Side-chain substitutions in a minibinder against an AAA+ ATPase domain

The site on this AAA+ ATPase domain-containing protein posed a problem of mixed chemistry. Tryptophans and aliphatic side chains lay among acidic and basic residues, spread over both helices and loops. A binder had to cover greasy surface without stranding the charges beside it.

Target sequence: MTRSIYIISGPAGVGKSTTSRKLVEHLDRSSYISGDDISHLPVNGRGKPWICQETHKLTWINILSLVKNLIEFNYDVVIDYVTFPTEANWLASELESINVRIIYVVFMVDDETIIRRDQLRDPTIQMGARSVILLNEFKEALKDERHILNTQAYSVDQIDEVIEEILNNNRFLIS

Starting binder, 64 residues: QSMSELPSAVRYIARKVARASGKYSDEEVANLSPEDVAAIKASPEFKRLKAEAEADPLLEALYQ

Here is the predicted structure of the unmutated complex.
């Protein structure tokens, strides 16, 4: 049976983790990887994976090792982590010899929505100008929008519709 | 070192510095060579922005 690896990416606050956990529950034989949790396996001496090259590389080689083990034991894998095409394509290249499907989905909202949601947060945790940094990075990296799933139109009670889109739309396949 | 080997925030900062320098077209910014990346990473502008990003506690929440 051909197994699938789902990379669920996107800026913070777009429903990435909630959807990833529901996707895992929907699949009949599945596993969940939090990239953030993997990035925290080092404790003392840890760098921040978004800026420290050593921690970035270590995080991804650990993810790859886990994916290989889970696929060998016949699990689908859901990876919940801020992932750009660079890392998604690297993972695909490292798995080229293994017969798996790799699905890469980037959840997005428009600039107005992410700014508005930030303004509604507690003032002590408002990100201000930072709120659009990752959004703009993803727009620049994903110009053809093939891997983009716009989530601003979905309410929390429509999560099953988002999952069906991820499962059924072939545009999300890395090819 | 190629852009593809760099962490996301490092790539973002490198492109920002490249655009601000006026030395690169939009296409060149999208396809910075390893030599260009090395020069940008050595610049005071890059080092300042990287240090600011490392010191900002709210950016951790952004990249998770």
């Amino acid at each position: 049976m051909t197994r699938s690896i789902y990379i669920i990416s996107g800026p913070a606050g777009v429903g990435k983790s909630t959807t990833s956990r529901k996707l895992v529950e929907h699949l009949d034989r599945s596993s969940y990887i939090s990239g953030d949790d993997i990035s925290h396996l080092p404790v003392n001496g840890r760098g921040k994976p978004w800026i420290c090259q050593e921690t970035h590389k270590l995080t991804w080689i650990n993810i790859l090792s886990l994916v290989k083990n889970l696929i060998e034991f016949n699990y689908d894998v859901v990876i919940d982590y801020v992932t750009f095409p660079t890392e998604a394509n690297w993972l695909a290249s490292e798995l080229e010899s293994i017969n798996v499907r790799i699905i890469y989905v980037v959840f997005m909202v428009d600039d107005e929505t992410i700014i508005r949601r930030d303004q509604l947060r507690d003032p002590t945790i408002q990100m201000g100008a930072r709120s659009v940094i990752l959004l703009n990075e993803f727009k620049e990296a994903l110009k053809d929008e093939r891997h983009i799933l716009n989530t601003q139109a979905y309410s929390v009670d429509q999560i099953d519709e988002v999952i069906e889109e991820i499962l059924n739309n072939n545009r999300f396949l890395i090819s | 070192q190629s852009m593809s080997e760099l962490p996301s925030a490092v790539r973002y900062i490198a492109r920002k510095v490249a655009r601000a320098s006026g030395k690169y077209s939009d296409e060149e910014v999208a396809n910075l060579s390893p030599e260009d990346v090395a020069a940008i990473k050595a610049s005071p502008e890059f080092k300042r922005l990287k240090a600011e990003a490392e010191a900002d506690p709210l950016l951790e929440a952004l990249y998770q």

Every structure and binding effect described here came from a prediction model, so each is presumably a fair guess and none is a measurement. Each variant was built on, and compared with, the best design so far, called the template. Substitutions always refer to the binder.

The first variant combined p.Ile13Ala and p.Glu60Ile and was predicted to impair binding severely. Binder Ile13, in helix 1, had only grazed target Ile51, while Glu60, in helix 5, had rested against target Trp50. The variant could not be placed reliably on the target, so neither substitution could be singled out. The starting design remained the template.

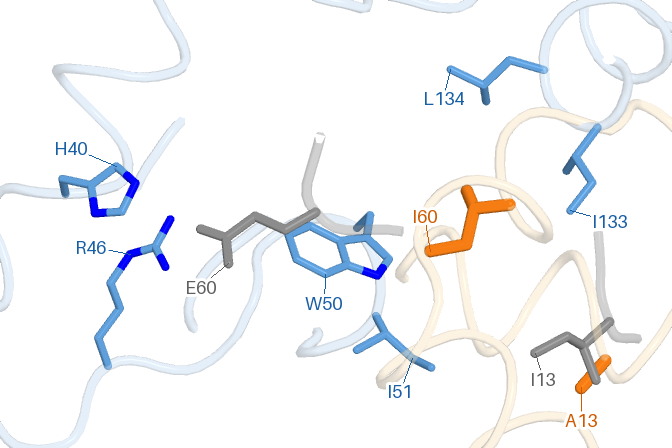
Substitutions p.Glu60Ile and p.Ile13Ala near target Trp50 and Ile51, overlaid on the template's pose, with old side chains gray, new ones orange and target residues blue. Only one of the repeated predictions is pictured each time, with dashes for its possible hydrogen bonds; the discussion ignores those that don't recur across predictions.

With p.Ser4Asp and p.Glu5Met, both in the N-terminal loop, predicted affinity rose. Glu5 had merely brushed target Gln53 and His56, whereas Met5 lay against target Trp60, Glu87 and Trp90. A flexible nonpolar chain plausibly suited those indole rings better than a carboxylate did. Asp4, like the serine before it, made little contact, and binder Gln1 lost a hydrogen bond to target Gln53. The pair entered the template.

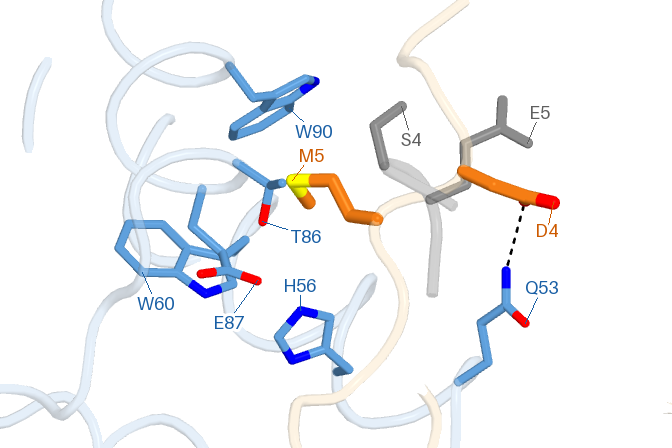
Substitutions p.Glu5Met and p.Ser4Asp with target Gln53, His56, Trp60, Glu87 and Trp90.

Next came p.Ala9Ile and p.Arg19Phe in helix 1, a variant far inferior by the score. Binder Ala9 had sat against target Trp50 and Ile51, its backbone hydrogen-bonded to that of Trp50, and Arg19 had formed a salt bridge with target Glu140. No dependable pose emerged. A branched side chain may have crowded the close backbone approach, although phenylalanine also removed a charge pair. Both were discarded.

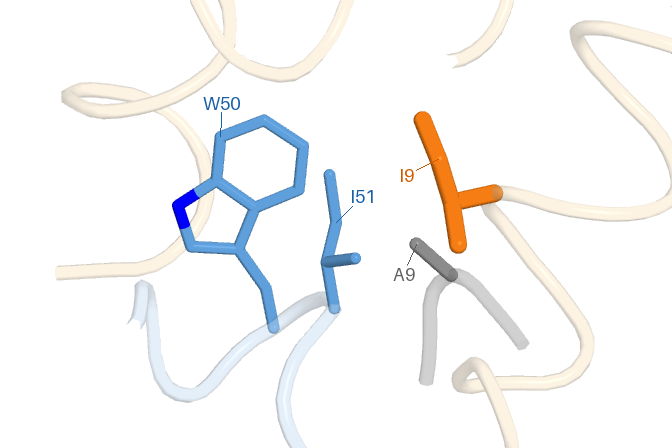
Substitution p.Ala9Ile beside target Trp50 and Ile51.

The combination of p.Met3Leu, p.Ala61Arg and p.Leu62Ala was predicted to improve binding. Met3 had lacked a stable partner, but Leu3 settled against target Lys57, Ile61 and Trp90. In helix 5, Arg61 reached target Ile125 and Met127, at the price of approaching the like charge of target Arg121. Ala62 kept only target Arg130, giving up leucine's contacts with Met127, Ile133 and Leu134. The new nonpolar contacts presumably outweighed these costs, and all three were carried forward.

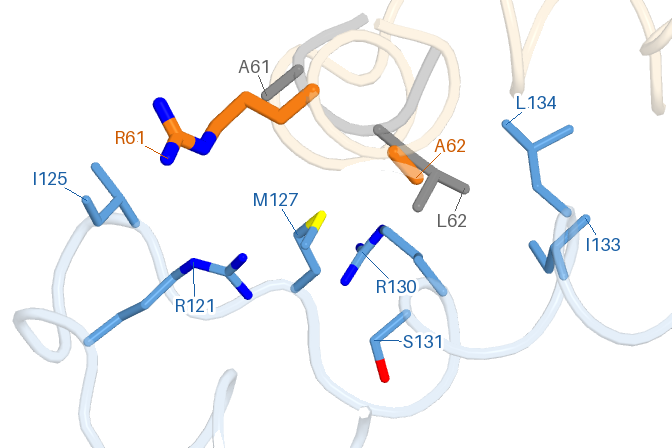
Substitutions p.Leu62Ala and p.Ala61Arg among target Arg121, Ile125, Met127, Arg130, Ile133 and Leu134.

Predicted affinity fell with p.Arg19Leu and p.Leu58Arg. Binder position 19 lost its salt bridge to target Glu140 and found nothing in exchange. Leu58 had covered target Ile125 and Arg130, whereas Arg58 lay against Met127 and Arg130, bringing two positive charges together. New hydrogen bonds from binder Arg61 to the target backbone at Thr124 and Gln126 apparently did not compensate, and the template was kept.

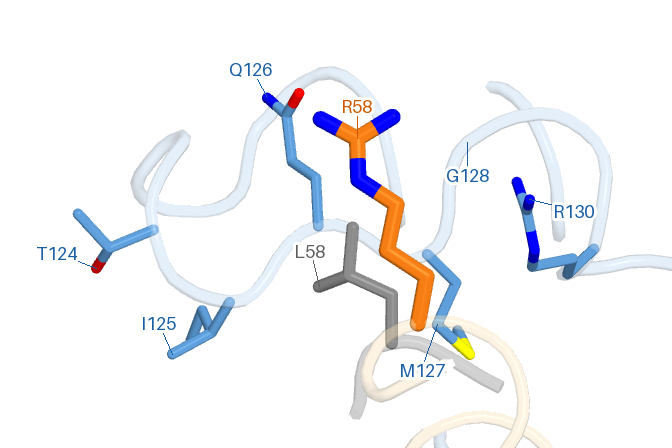
Substitution p.Leu58Arg near target Ile125, Met127 and Arg130.

A variant carrying p.Leu59Tyr and p.Glu60Val in helix 5 was predicted to impair binding greatly. Tyr59 retained leucine's contacts with target Trp50 and Arg130 and added Ile133. Val60 still touched target Lys48 and Trp50, but could not form the salt bridge that Glu60 made with Lys48 in this template. That loss or the bulk of tyrosine may have been responsible. Neither substitution was adopted.

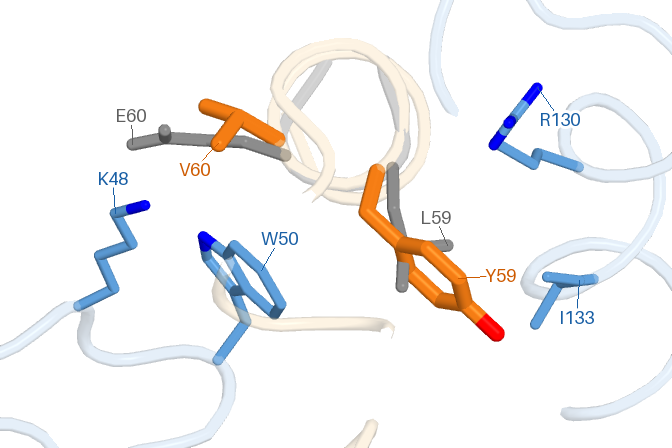
Substitutions p.Leu59Tyr and p.Glu60Val with target Lys48, Trp50, Arg130 and Ile133.

Introducing p.Asp4Asn, p.Ser8Asn and p.Tyr63Glu lowered predicted affinity sharply. Binder Tyr63 had lain against target Trp50 and Leu134, and Glu63 traded both for a salt bridge with target Arg46. Asn8 gained Trp50 and a hydrogen bond to target Glu137, but binder Arg15 lost its bridge to that glutamate. Asn4 had no lasting contact. An exposed charge pair was probably a poor replacement for aromatic packing, though that change was not isolated. The template stood.

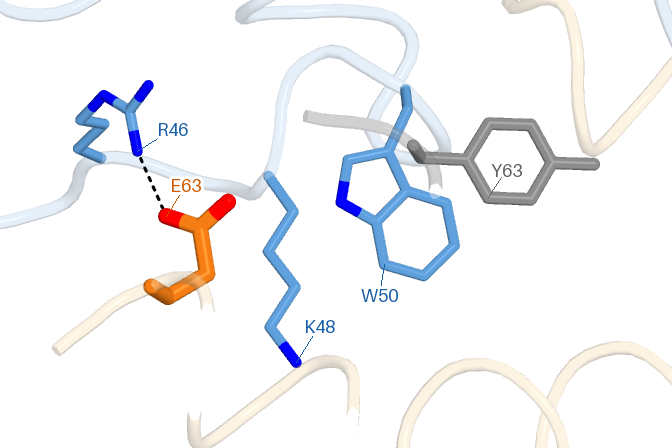
Substitution p.Tyr63Glu near target Arg46, Lys48 and Trp50, with the old binder overlaid on the new pose.

Substitutions p.Ser2Met and p.Arg11Lys left predicted affinity about level. Ser2 had hardly touched the target, and Met2 took over target Lys57, Ile61 and Trp90 just as binder Leu3 lost them. One nonpolar residue thus seemed to stand in for another. Lys11 gave up arginine's contact with target Phe84 and its salt bridge to Glu87, with no evident net cost. The template was unchanged.

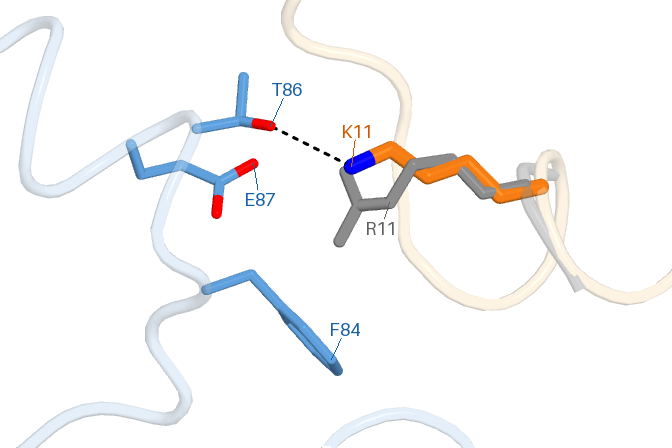
Substitution p.Arg11Lys near target Phe84, Thr86 and Glu87.

The pairing of p.Leu3Met with p.Asp56Glu was far inferior by the score. Binder Leu3 had occupied the patch around target Trp90, and Asp56, in the loop before helix 5, had paired with target Arg130. Both substitutions were conservative, yet the model found no convincing complex. Earlier templates had tolerated Met3, which cast some suspicion on the longer acid, but the contacts offered no firm explanation. Both were dropped.

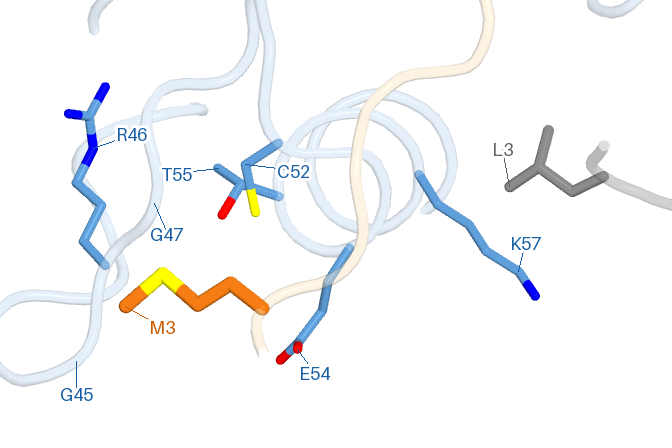
Substitution p.Leu3Met overlaid on the template's pose, with target Arg46, Cys52, Glu54, Thr55 and Lys57.

Together, p.Leu6Tyr, p.Ser8Tyr and p.Glu60Ile caused a steep fall in predicted affinity. Binder Leu6 had only skimmed the target, Ser8 had sat against target Phe84, and Glu60 had bridged to target Lys48. The variant's placement was uncertain. Two large rings may have been hard to accommodate, and isoleucine again removed the acid at position 60. None was retained.

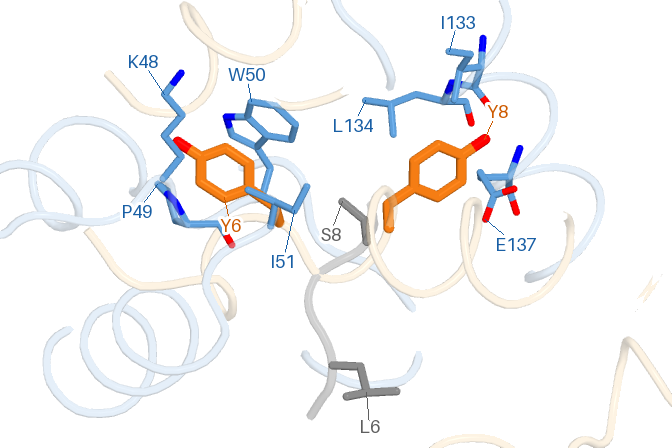
Substitutions p.Ser8Tyr and p.Leu6Tyr overlaid on the template's pose, near target Trp50, Ile51, Ile133, Leu134 and Glu137.

The variant with p.Gln1Leu and p.Ile13Val was inferior by the score. Gln1 had grazed target Ser93 and Glu94, and Leu1 instead leaned on target Trp90, while binder Leu3 lost target Lys57. The shorter Val13 no longer reached target Ile51. These small shifts did not clearly explain the result, and the template stayed.

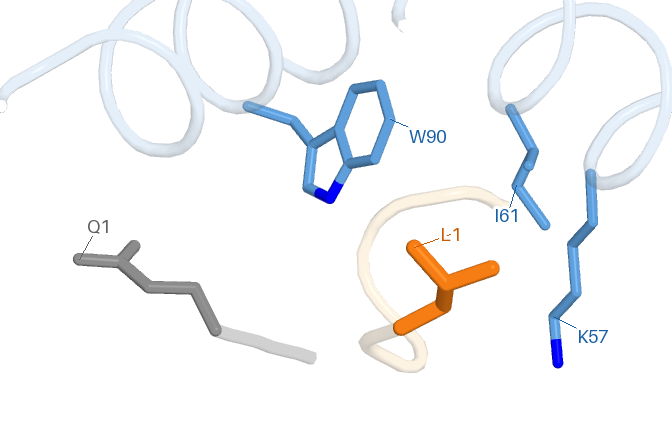
Substitution p.Gln1Leu near target Lys57, Ile61 and Trp90, with the old binder overlaid on the new pose.

Substitutions p.Lys50Thr and p.Glu60Arg were predicted to impair binding heavily. Binder Lys50, in helix 4, had lain against target Ile51, and threonine offered a much shorter chain. Arg60 put a positive charge where glutamate had paired with target Lys48. Repulsion was a plausible cause, but no trustworthy pose was available to show it. The pair was set aside.

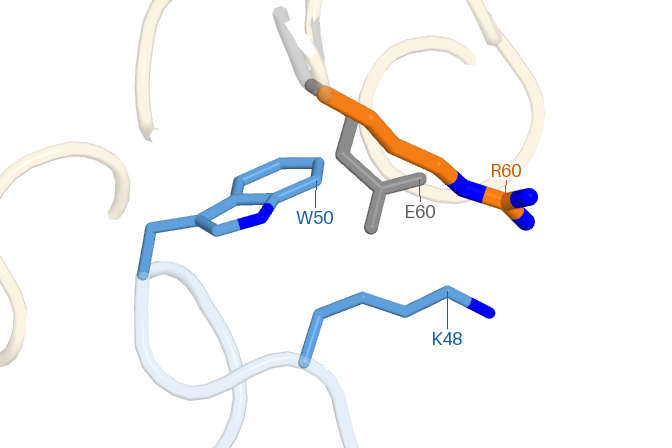
Substitution p.Glu60Arg beside target Lys48 and Trp50.

With p.Pro7Leu and p.Ala9Gly, binding was predicted to improve. Leu7 kept proline's contacts with target Trp50, Ile51, Gln53 and His56 and added Cys52. Gly9 gave up alanine's packing but preserved the backbone hydrogen bond to Trp50. The N-terminal loop also resettled: binder Gln1 gained target Asn89 and Trp90, Leu3 exchanged Ile61 for Trp60, and Met5 left both tryptophans. Leucine's reach and a freer backbone may both have helped. This variant became the template.

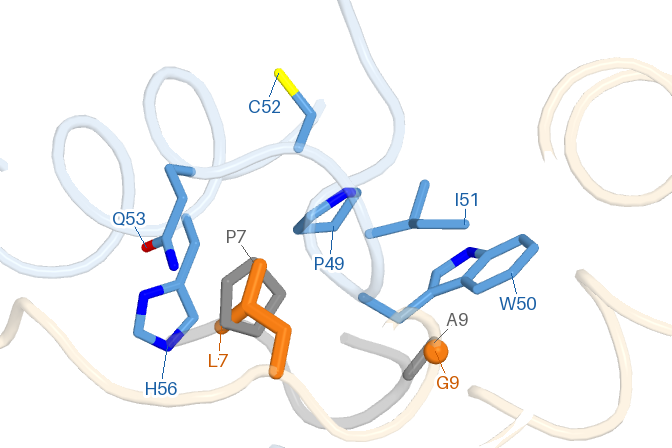
Substitutions p.Pro7Leu and p.Ala9Gly with target Trp50, Ile51, Cys52, Gln53 and His56.

Predicted affinity dropped markedly with p.Leu3Gln and p.Ala53Glu. Binder Leu3 had nestled among target Lys57, Trp60, Glu87 and Trp90, and Ala53, in helix 4, had touched target Trp50. Neither replacement held a stable contact, and binder Gln1 also lost its hold on Asn89 and Trp90. Polar groups probably suited these aromatic surfaces poorly. Neither was kept.

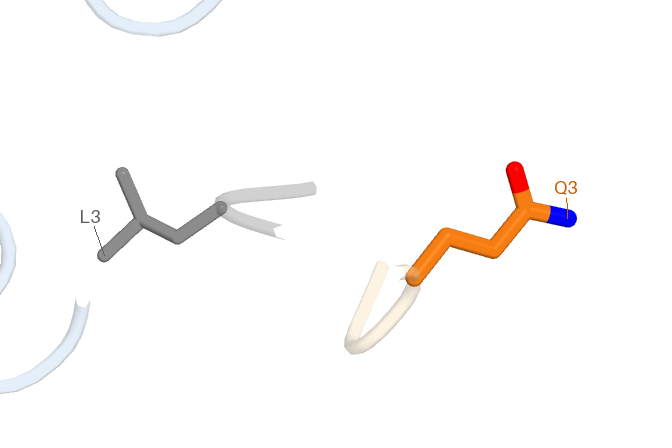
Substitution p.Leu3Gln, with the old binder overlaid on the new pose and no target residue near enough to draw.

Combining p.Ser8Gln with p.Gln64Phe was predicted to impair binding. Gln8 still touched target Phe84 and Glu137 but lacked serine's hydrogen bond to Glu137. At the C-terminus, Phe64 kept target Asp36 and added Pro49, Trp50 and Tyr81, while the backbone hydrogen bond to target Lys16 disappeared. The broader packing seemingly did not repay the lost polar contacts, so the template was retained.

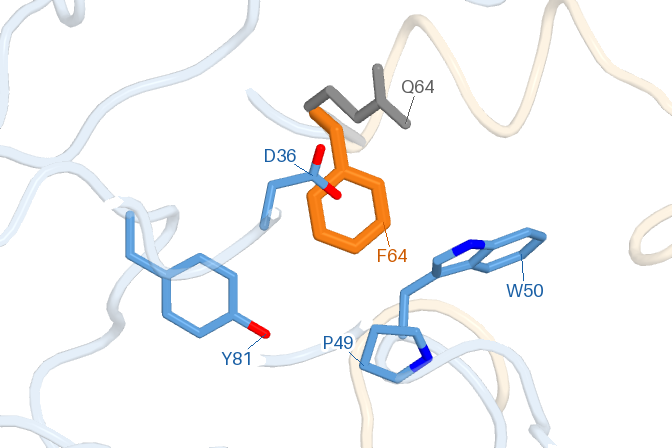
Substitution p.Gln64Phe among target Asp36, Pro49, Trp50 and Tyr81.

A variant bearing p.Leu3Met, p.Leu7Pro and p.Arg61Asn was inferior by the score. Met3 only brushed target Trp90, Pro7 lost target Cys52, and binder Asp4 lost a salt bridge to target Lys57. Asn61 escaped the charge of target Arg121 but no longer reached Ile125. Although binder Met5 returned to Trp60 and Trp90, all three substituted positions covered less of the target, a likely reason for the decline. None was carried forward.

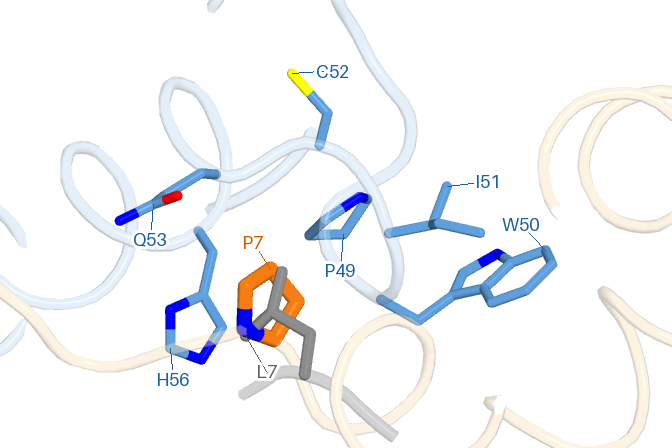
Substitution p.Leu7Pro with target Trp50, Ile51, Cys52, Gln53 and His56.

Substitutions p.Ala53Asp, p.Glu54Leu and p.Leu59Asp sent predicted affinity far down. Binder Ala53 and Leu59 had both contacted target Trp50, with Leu59 also touching Arg130, while Glu54 had lain along target Lys48 and Ile51. The complex could not be modelled with confidence. Placing two carboxylates beside an indole ring may have been costly, since each would have had to shed water. The template stood.

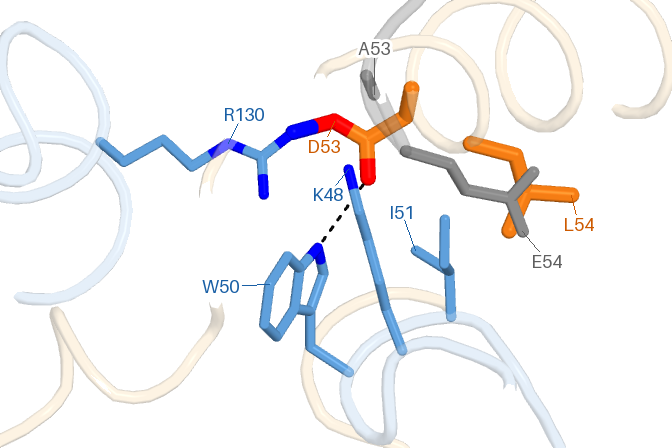
Substitutions p.Ala53Asp and p.Glu54Leu near target Lys48, Trp50, Ile51 and Arg130.

The pair p.Leu3Glu and p.Arg11Gln was predicted to impair binding. Glu3 lost all of leucine's contacts around target Trp60 and Trp90, although binder Met5 moved onto Trp90. Gln11 reduced arginine's salt bridge with target Glu137 to a hydrogen bond, and binder Arg15 lost its bridge to Glu140. Weaker nonpolar packing and weaker charge pairing probably both contributed, and neither substitution was adopted.

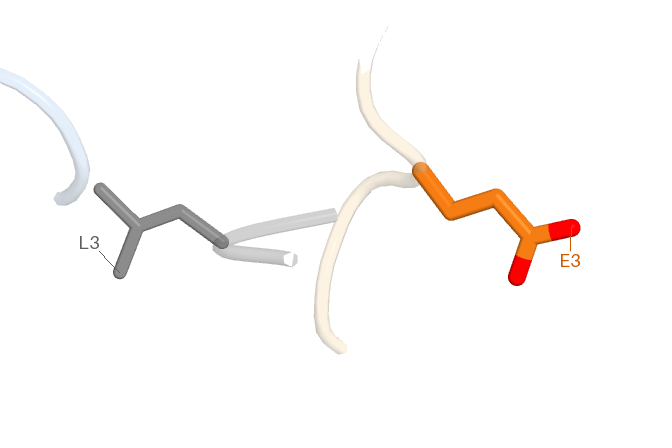
Substitution p.Leu3Glu, with the old binder overlaid on the new pose and no target residue within drawing range.

The best design overall was therefore the template carrying p.Met3Leu, p.Ser4Asp, p.Glu5Met, p.Pro7Leu, p.Ala9Gly, p.Ala61Arg and p.Leu62Ala. It was far superior to the starting binder by the score, and its interface was predicted with confidence.

Final sequence: QSLDMLLSGVRYIARKVARASGKYSDEEVANLSPEDVAAIKASPEFKRLKAEAEADPLLERAYQ

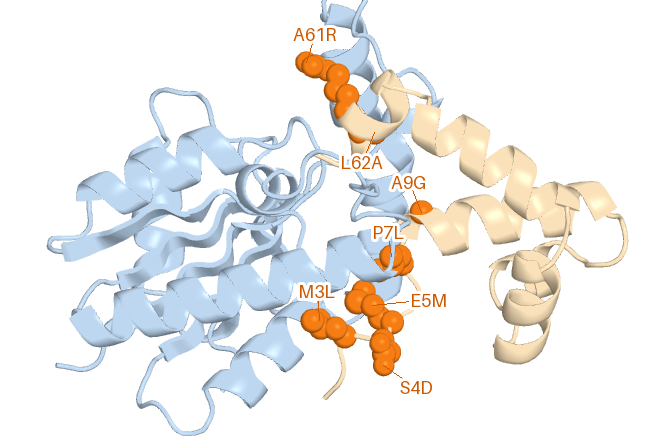
The final complex, with the target pale blue, the binder pale orange and side chains that differ from the start as orange spheres.

Because substitutions always came in groups, the lessons for single positions remained inferences. The predictions favored nonpolar side chains in the binder's N-terminal loop: Leu3 against target Trp60 and Trp90, Met5 near His56 and Thr86, and Leu7 along Trp50 to His56. Target Trp50 was the hub, met by the backbone of a small residue at binder position 9 and by Ala53, Leu59 and Tyr63. Binder Leu58 and the long chain of Arg61 covered the target loop around Ile125.

Around this core, the predictions favored matched polar partners. Binder Asp4, Asp56 and Glu60 paired with target Lys57, Arg130 and Lys48, respectively, while binder Ser8, Arg11 and Arg15 faced the acidic patch of Glu137 and Glu140. The features to avoid, judging by the variants with lower predicted affinity, were polar residues at binder position 3, acids at 53, 59 or 63, larger residues at 8 or 9, a positive charge at 58, and loss of the glutamate at 60.